# Fitting a minibinder to a Campylobacter jejuni PIN-like domain

The surface covered by this binder consists of a short helix, the loop before it and the strand after it, offering a mix of hydrophobic side chains and polar groups. It belongs to a PIN-like domain-containing protein from Campylobacter jejuni. The binder, 64 residues long, meets it with two helices.

Target sequence: MRAYLIDAENINLDHFFNQYHFDKKDKKSVFYLVGNANIHFSFHSLSFLCKHKFKIHTFTQVSKDYADKIILTLLGTISKKPKIKKIFIVSNDKIFDHLEYIRISFKKNIKLVKFNNQTNPPATPKPSKIEVYFSKNKENILALKNQAQNKADFHNLLAKNHSCGAEIYAFIKEKYPKWLKAFNDKENTKNV

Starting binder: SKILSEEEKGEIRILQKFLKFIAYGRKEVKKKMKEGDTEELEKFEKKLKFVRKKLKKAIKEIKN

Structure prediction before any mutation:
Amino acid sequence: MRAYLIDAENINLDHFFNQYHFDKKDKKSVFYLVGNANIHFSFHSLSFLCKHKFKIHTFTQVSKDYADKIILTLLGTISKKPKIKKIFIVSNDKIFDHLEYIRISFKKNIKLVKFNNQTNPPATPKPSKIEVYFSKNKENILALKNQAQNKADFHNLLAKNHSCGAEIYAFIKEKYPKWLKAFNDKENTKNV
Amino acid sequence: SKILSEEEKGEIRILQKFLKFIAYGRKEVKKKMKEGDTEELEKFEKKLKFVRKKLKKAIKEIKN
Repeated sequence: MRAYLIDAENINLDHFFNQYHFDKKDKKSVFYLVGNANIHFSFHSLSFLCKHKFKIHTFTQVSKDYADKIILTLLGTISKKPKIKKIFIVSNDKIFDHLEYIRISFKKNIKLVKFNNQTNPPATPKPSKIEVYFSKNKENILALKNQAQNKADFHNLLAKNHSCGAEIYAFIKEKYPKWLKAFNDKENTKNV
Repeated sequence: SKILSEEEKGEIRILQKFLKFIAYGRKEVKKKMKEGDTEELEKFEKKLKFVRKKLKKAIKEIKN
């Protein structure tokens, strides 16, 4: 089992969980997050943590280096656990630069992970022009869907009411196929 | 029942805050699923349910 001791006061958690390369051995990892009471992170980070064992150590004290003190205390405690084979300290703080005493004393593989908080995550894809248009006009498009008697009628209503009607129909076919499946039931009922 | 430390109370408050965000996200996903049929929405709803279950379990373990 691997343990991660993360200084949330020094490290941007969402950047770390998005960009750090976890390998196959991290499947059985435990995460110790240390930060103030305002600690928060994205759903992506939370979802990742929920696939692993985690603890959140919070504090309200306005004391310099309080997170470092908690991390050093945890390091001493978890270094005695035989199930913990490797320990990662995720912090840019220089107090962690010299851990040889702990490595030798506890016979533990302890790695310091410094992480550049300024590294941006990969950009999310921009929504297409048609995706933006659909979002702005969703209520009107839905009204046309509910007015339409079949798929052909819906396509014609889109073309009549929107200059990009064919593109809207293609977008719905790709992203909202259940809207078009509802017409299959209407067609069967009306046609016989 | 267990008397909780200030650290344990602090952890529970954070987990409860996340549960509130999950509850909001599930309502929005269910609303959008009525408007469209996408595999992405179904996968996201499964993820929200999994995270909710794990957060509730974590709170229960702290209280025990």

Every structure and outcome here is predicted, and none comes from a measurement. Each step makes one or two swaps in the best design so far. Swaps always concern the binder, and target residues are identified as such.

## 1. Positions 37 and 55

Is predicted binding lower or higher after changing aspartate 37 to asparagine and leucine 55 to isoleucine? Neither: it is essentially the same, so the starting design stays.

Position 37, in the binder's loop, has no lasting contact either way. On the second helix, Leu55 rests against target Leu46 and Cys50, while Ile55 reaches only the former. The binder shifts, its Glu11 gaining a salt bridge to target Lys55 as its Ile22 leaves target Phe43, changes that may offset each other.

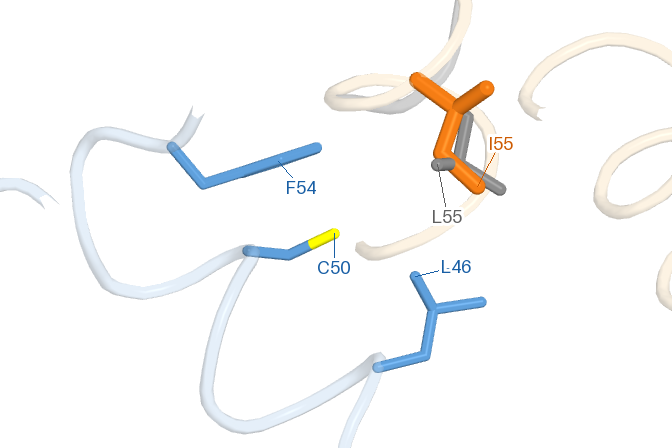
Leucine 55 to isoleucine, with the old side chain gray, the new one orange, and target Leu46, Cys50 and Phe54 blue. Each close-up shows one of several predicted models, with close polar atoms joined by dashes; the text goes by what most predictions agree on, which may be fewer bonds.

## 2. Position 37

With the swap of aspartate 37 to tyrosine, does the binder become less sticky toward the target? No, it is predicted to be about equally sticky, and the swap is dropped.

Neither the small acid nor the large aromatic ring engages the target from this loop, which probably explains the indifference.

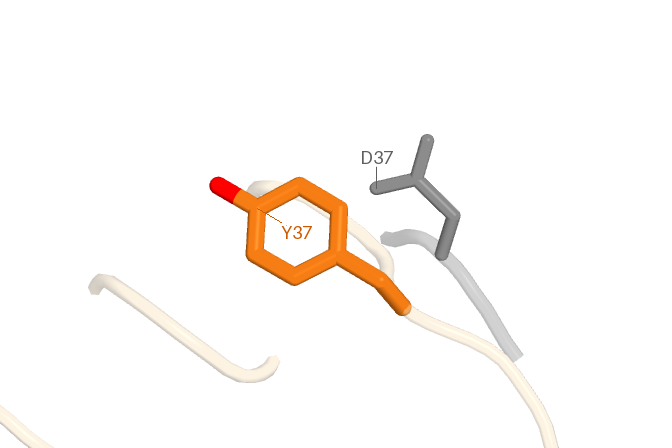
Aspartate 37 to tyrosine, with the old binder laid onto the new pose and no target residue near enough to draw.

## 3. Positions 14 and 47

How does changing isoleucine 14 to valine and lysine 47 to glutamate affect the binder? It probably outperforms the best design so far, and both swaps carry forward.

On the first helix, the smaller Val14 keeps target Ile39 and Ile56 but gives up target Thr58. On the second, Glu47 lies against target Phe43 as the lysine does, and adds a hydrogen bond to target Ser47, whose hydroxyl suits a carboxylate. Binder Phe21 also reaches target Phe43. Either swap could be responsible for the gain.

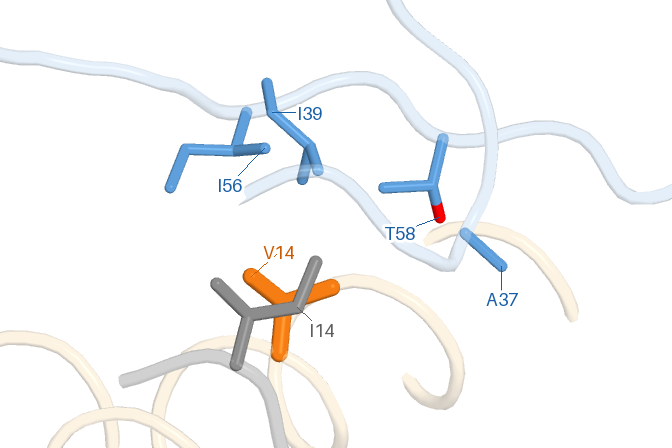
Isoleucine 14 to valine, beside target Ala37, Ile39, Ile56 and Thr58.

## 4. Positions 39 and 50

Is binding lower or higher after changing glutamate 39 to tryptophan and phenylalanine 50 to serine? It is predicted to be lower, so neither swap is kept.

Both sit on the second helix, where position 39 holds no contact before or after. Phe50 covers target Cys50 and Lys51, which the short serine cannot do, a likely source of the loss. The binder also moves: Val14 leaves target Ile39, Lys17 hydrogen-bonds to that residue's backbone, and Glu7 touches target His57.

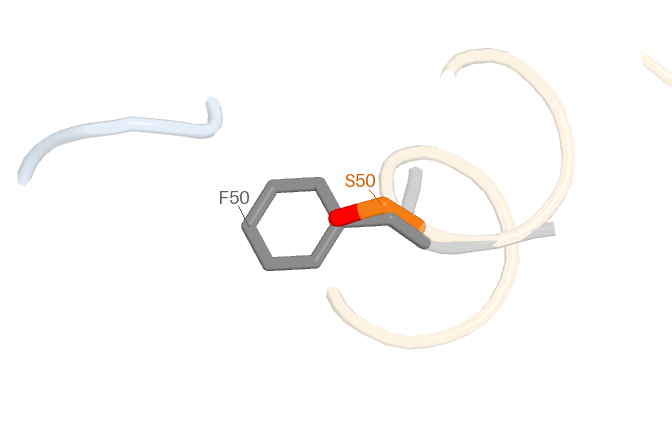
Phenylalanine 50 to serine, with the old binder overlaid on the new pose and no target residue within drawing range.

## 5. Positions 7 and 58

Does changing glutamate 7 to aspartate and alanine 58 to glutamine make the binder less sticky? No, it is predicted to become stickier, and both swaps stay.

Glu7, on the first helix, has by now lost its initial hold on target His57. The shorter Asp7 sits against that ring and hydrogen-bonds to it. On the second helix, Gln58 spans a gap that alanine leaves, touching target Phe54 and hydrogen-bonding to its backbone. Binder Glu11 also gains contact with target Lys55. The credit belongs to the pair.

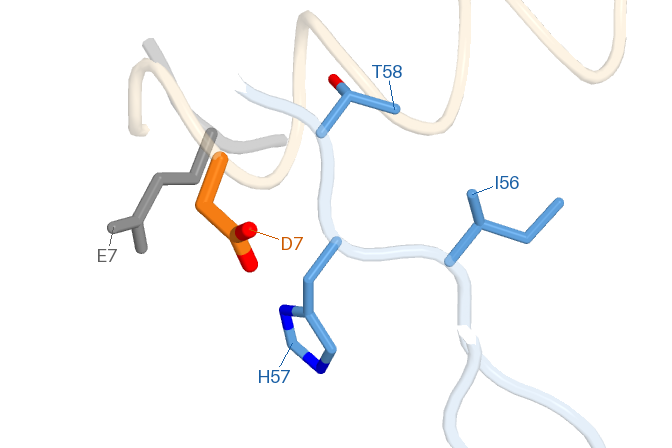
Glutamate 7 to aspartate, with target Ile56, His57 and Thr58.

## 6. Positions 14 and 55

How does the binder fare on changing valine 14 to proline and leucine 55 to isoleucine? It probably falls far short of the best design so far, and is set aside.

Pro14 keeps valine's partners and adds target Thr58, while Ile55 again misses target Cys50. Despite new binder contacts with target Lys178, Asp7 loses target His57 and Glu11 loses its hydrogen bond to the backbone of target Ile56. Since Ile55 is tolerated in step 1, suspicion falls on proline, which lacks the backbone hydrogen that a helix relies on.

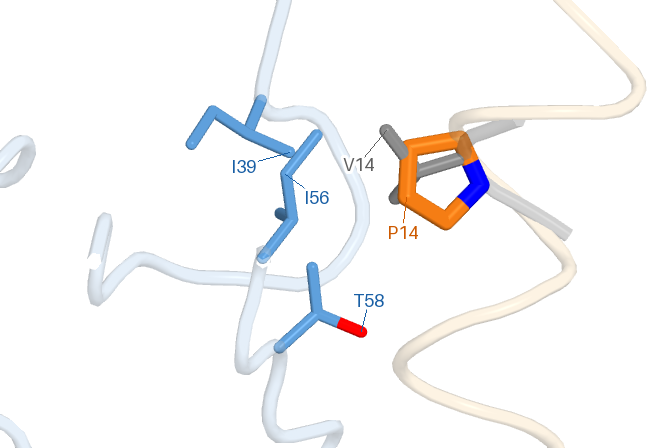
Valine 14 to proline near target Ile39, Ile56 and Thr58, with the old binder laid onto the new pose.

## 7. Position 21

Is binding lower or higher after changing phenylalanine 21 to glutamate? It is predicted to be higher, making this the best design so far.

At this stage Phe21, on the first helix, no longer has a regular partner. Glu21 leans on His40 in the target's loop and hydrogen-bonds to it. This swap stands alone, so it earns the credit, plausibly because a carboxylate can accept a hydrogen bond from histidine.

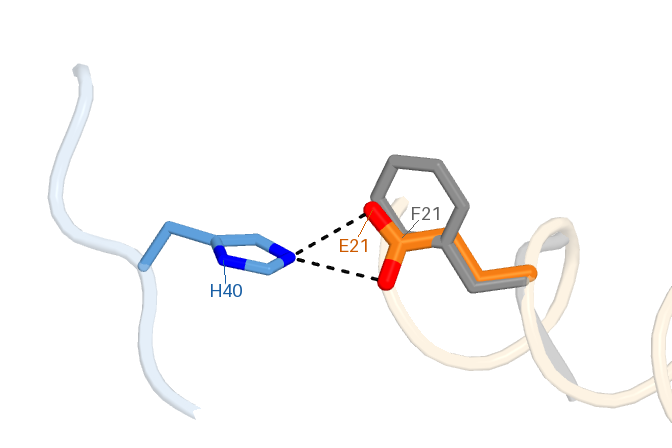
Phenylalanine 21 to glutamate beside target His40, with the old binder overlaid on the new pose.

## 8. Positions 38 and 55

With swaps of threonine 38 to serine and leucine 55 to alanine, does the binder become less sticky? Yes, by prediction it does, and both are discarded.

Loop position 38 stays out of the interface. Ala55 loses leucine's contacts with target Leu46 and Cys50, suggesting that a methyl group is too small for this hydrophobic spot. Binder Glu21 also leaves target His40 and binder Val51 leaves target Cys50, although binder Ile22 picks up target Phe43.

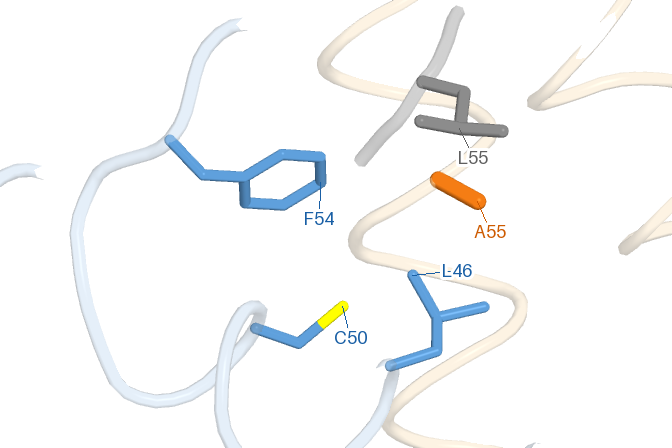
Leucine 55 to alanine, with target Leu46, Cys50 and Phe54.

## 9. Positions 11 and 47

What does changing glutamate 11 to leucine and glutamate 47 to threonine do to the binder? It probably underperforms the best design so far by a wide margin, so both glutamates remain.

Leu11 still touches target Ile56, but its hydrocarbon side chain cannot hydrogen-bond to that residue's backbone. It also leaves target Lys55, while its own backbone bonds to target Thr58. Thr47 keeps target Phe43 but loses target Ser47. The binder shifts, breaking Asp7's bond to target His57. Either glutamate may help hold it in place.

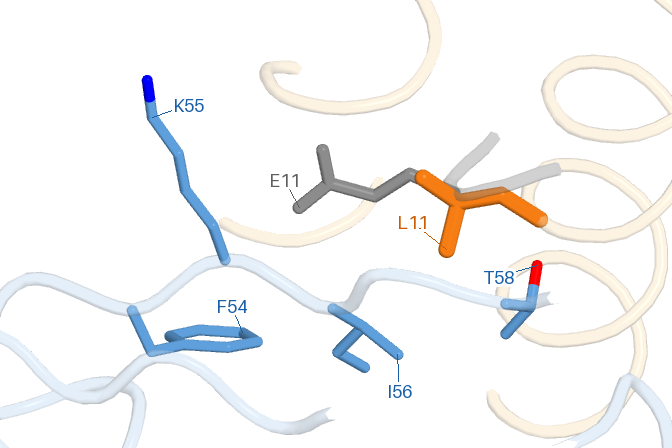
Glutamate 11 to leucine, along target Phe54, Lys55, Ile56 and Thr58.

## 10. Positions 7 and 14

Does binding fall or rise after changing aspartate 7 to glutamate and valine 14 to alanine? It is computed to fall, and neither swap survives.

Glu7 only grazes target His57, without aspartate's hydrogen bond. Ala14 retains target Ile56 but loses target Ile39. One side chain may be too long and the other too short, though their effects cannot be separated.

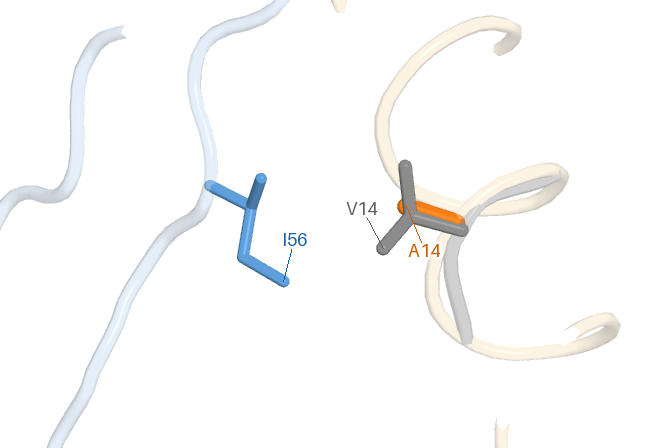
Valine 14 to alanine beside target Ile56, with the old binder laid onto the new pose.

## 11. Position 42

Does the swap of glutamate 42 to tyrosine leave the binder less sticky? No, its modelled stickiness is about the same, and Glu42 stays.

Although position 42 lies on the second helix, neither side chain settles against the target, so the added ring apparently has nothing to grip.

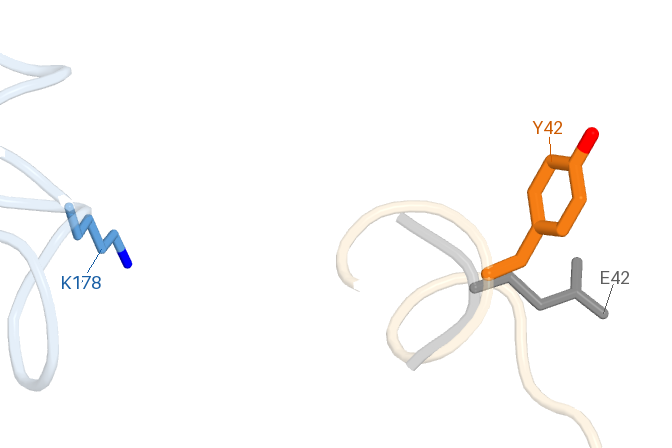
Glutamate 42 to tyrosine, with target Lys178.

## 12. Positions 22 and 58

How does the binder compare after changing isoleucine 22 to valine and glutamine 58 to threonine? It probably matches the best design so far, which is retained.

On the first helix, Ile22 merely brushes target Leu46, whereas Val22 rests on target Phe43. The shorter Thr58 loses the backbone hydrogen bond to target Phe54 and scarcely reaches that residue. The gain may balance the loss, or both may matter little.

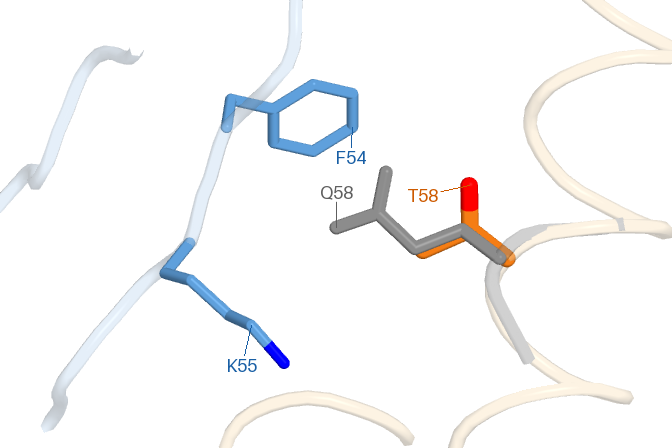
Glutamine 58 to threonine, near target Phe54 and Lys55.

## 13. Positions 18 and 42

Is binding lower or higher after changing phenylalanine 18 to leucine and glutamate 42 to methionine? It is predicted to be much lower, and the pair is rejected.

From the first helix, Phe18 nestles against target His40, Phe41 and Leu46. Leu18 loses the histidine, and the binder slides, with Asp7 and Glu11 trading their usual hydrogen bonds for ones to target Thr58. Position 42 remains unengaged and tolerates tyrosine in step 11, so the missing ring at 18 is the likelier cause.

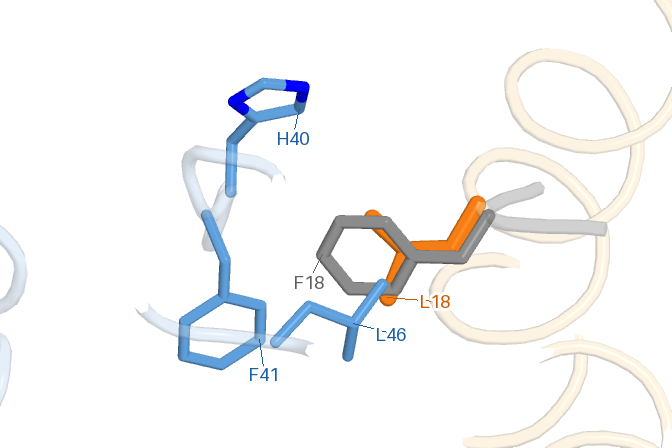
Phenylalanine 18 to leucine, among target His40, Phe41 and Leu46.

## 14. Positions 11 and 54

With swaps of glutamate 11 to proline and lysine 54 to glutamate, is the binder less sticky? Yes, it is expected to be, so neither carries forward.

Pro11 touches target Ile56 and Thr58 but lacks glutamate's hydrogen bond to the strand, and binder Asp7 loses its bond to target His57. On the second helix, position 54 keeps target Cys50 despite its reversed charge. The contacts point toward position 11, without clearing the other swap.

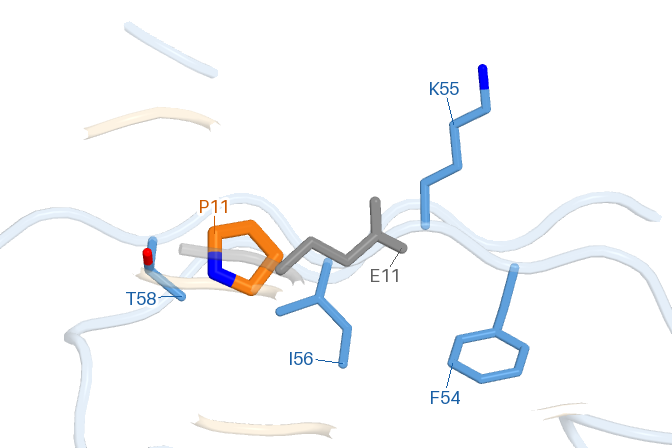
Glutamate 11 to proline, with target Phe54, Lys55, Ile56 and Thr58.

## 15. Positions 18 and 40

How does changing phenylalanine 18 to glutamine and glutamate 40 to lysine affect the binder? It probably does far worse than the best design so far, and is dropped.

The variant cannot be placed reliably on the target, so its contacts offer no explanation. Beforehand, Glu40 on the second helix only skims target Tyr176, while Phe18 is well embedded. Replacing that ring with a polar amide is the more plausible cause, in line with step 13.

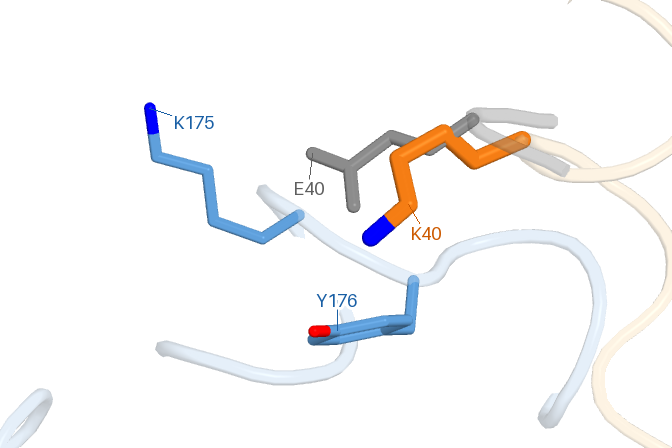
Glutamate 40 to lysine near target Lys175 and Tyr176, with the variant laid onto the earlier design's pose.

## 16. Position 28

Is predicted binding lower or higher after changing glutamate 28 to lysine? Neither: it is essentially unchanged, and Glu28 remains.

This first-helix position has no persistent target contact with either side chain, which is probably why reversing its charge matters so little.

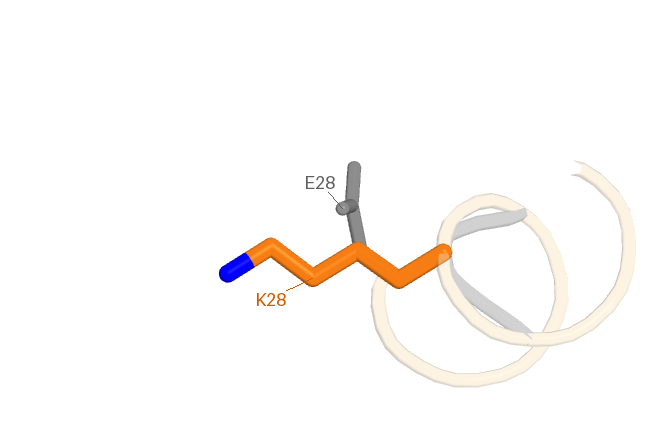
Glutamate 28 to lysine, with the old binder overlaid on the new pose and no target residue close enough to show.

## 17. Positions 37 and 54

Does changing aspartate 37 to phenylalanine and lysine 54 to proline make the binder less sticky? Yes, it is predicted to be far less sticky, and neither swap is adopted.

Position 37 again stays clear of the target, and Pro54 still touches target Cys50. Yet the binder repositions: Asp7 trades its bond to target His57 for contacts with target Thr58 and Phe59, and Glu11 loses its bond to the strand. Given the earlier tolerance at 37, proline probably distorts the second helix.

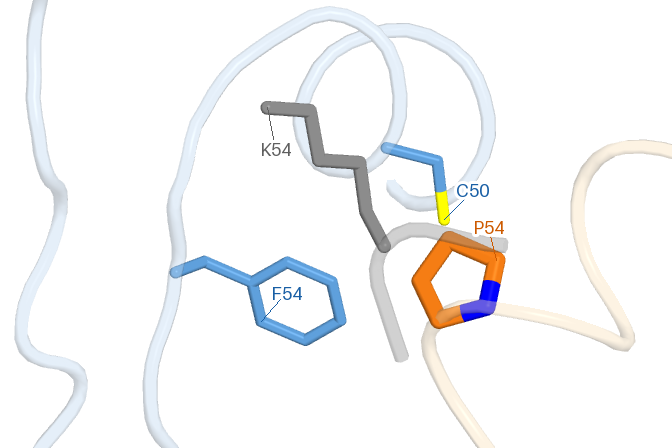
Lysine 54 to proline, beside target Cys50 and Phe54.

## What this target wants

The best design overall emerges from step 7 and is predicted to be far better than the start. It carries Asp7, Val14, Glu21, Glu47 and Gln58.

Its sequence: SKILSEDEKGEIRVLQKFLKEIAYGRKEVKKKMKEGDTEELEKFEKELKFVRKKLKKQIKEIKN

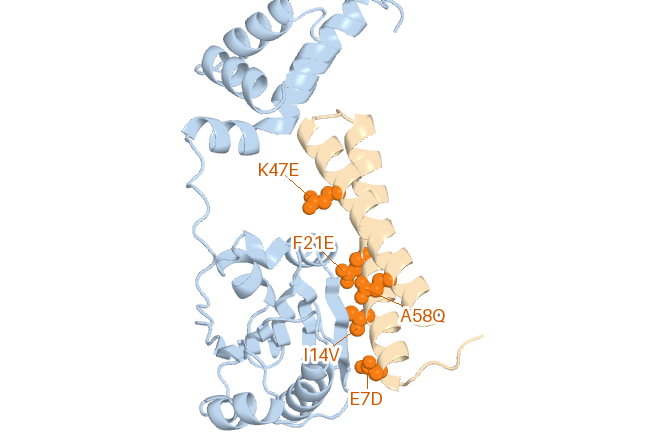
The whole final complex, with the target pale blue, the binder pale orange and side chains that differ from the start as orange spheres.

The predictions favor a hydrophobic center. Binder Phe18 supplies an aromatic ring for target His40, Phe41 and Leu46, and binder Val14 fits against target Ile39 and Ile56. Bulky side chains at binder positions 50 and 55 cover the target's helix around Cys50. Binder Leu15, Phe44, Leu48 and Val51 complete this face, though no swap tests them.

Around that center, the predictions favor hydrogen-bond acceptors of suitable reach: Asp7 for target His57, Glu11 for the backbone of target Ile56, Glu21 for target His40 and Glu47 for target Ser47. Of these, only Glu21 is tested alone. Gln58's bond to the backbone of target Phe54 looks more dispensable.

Judging from paired swaps, the predictions discourage proline in the binder's helices, small residues at 50 and 55, and the loss of Phe18 or Glu11. Binder positions 28, 37 and 42, which lie outside the interface, appear to tolerate change but show no predicted gain.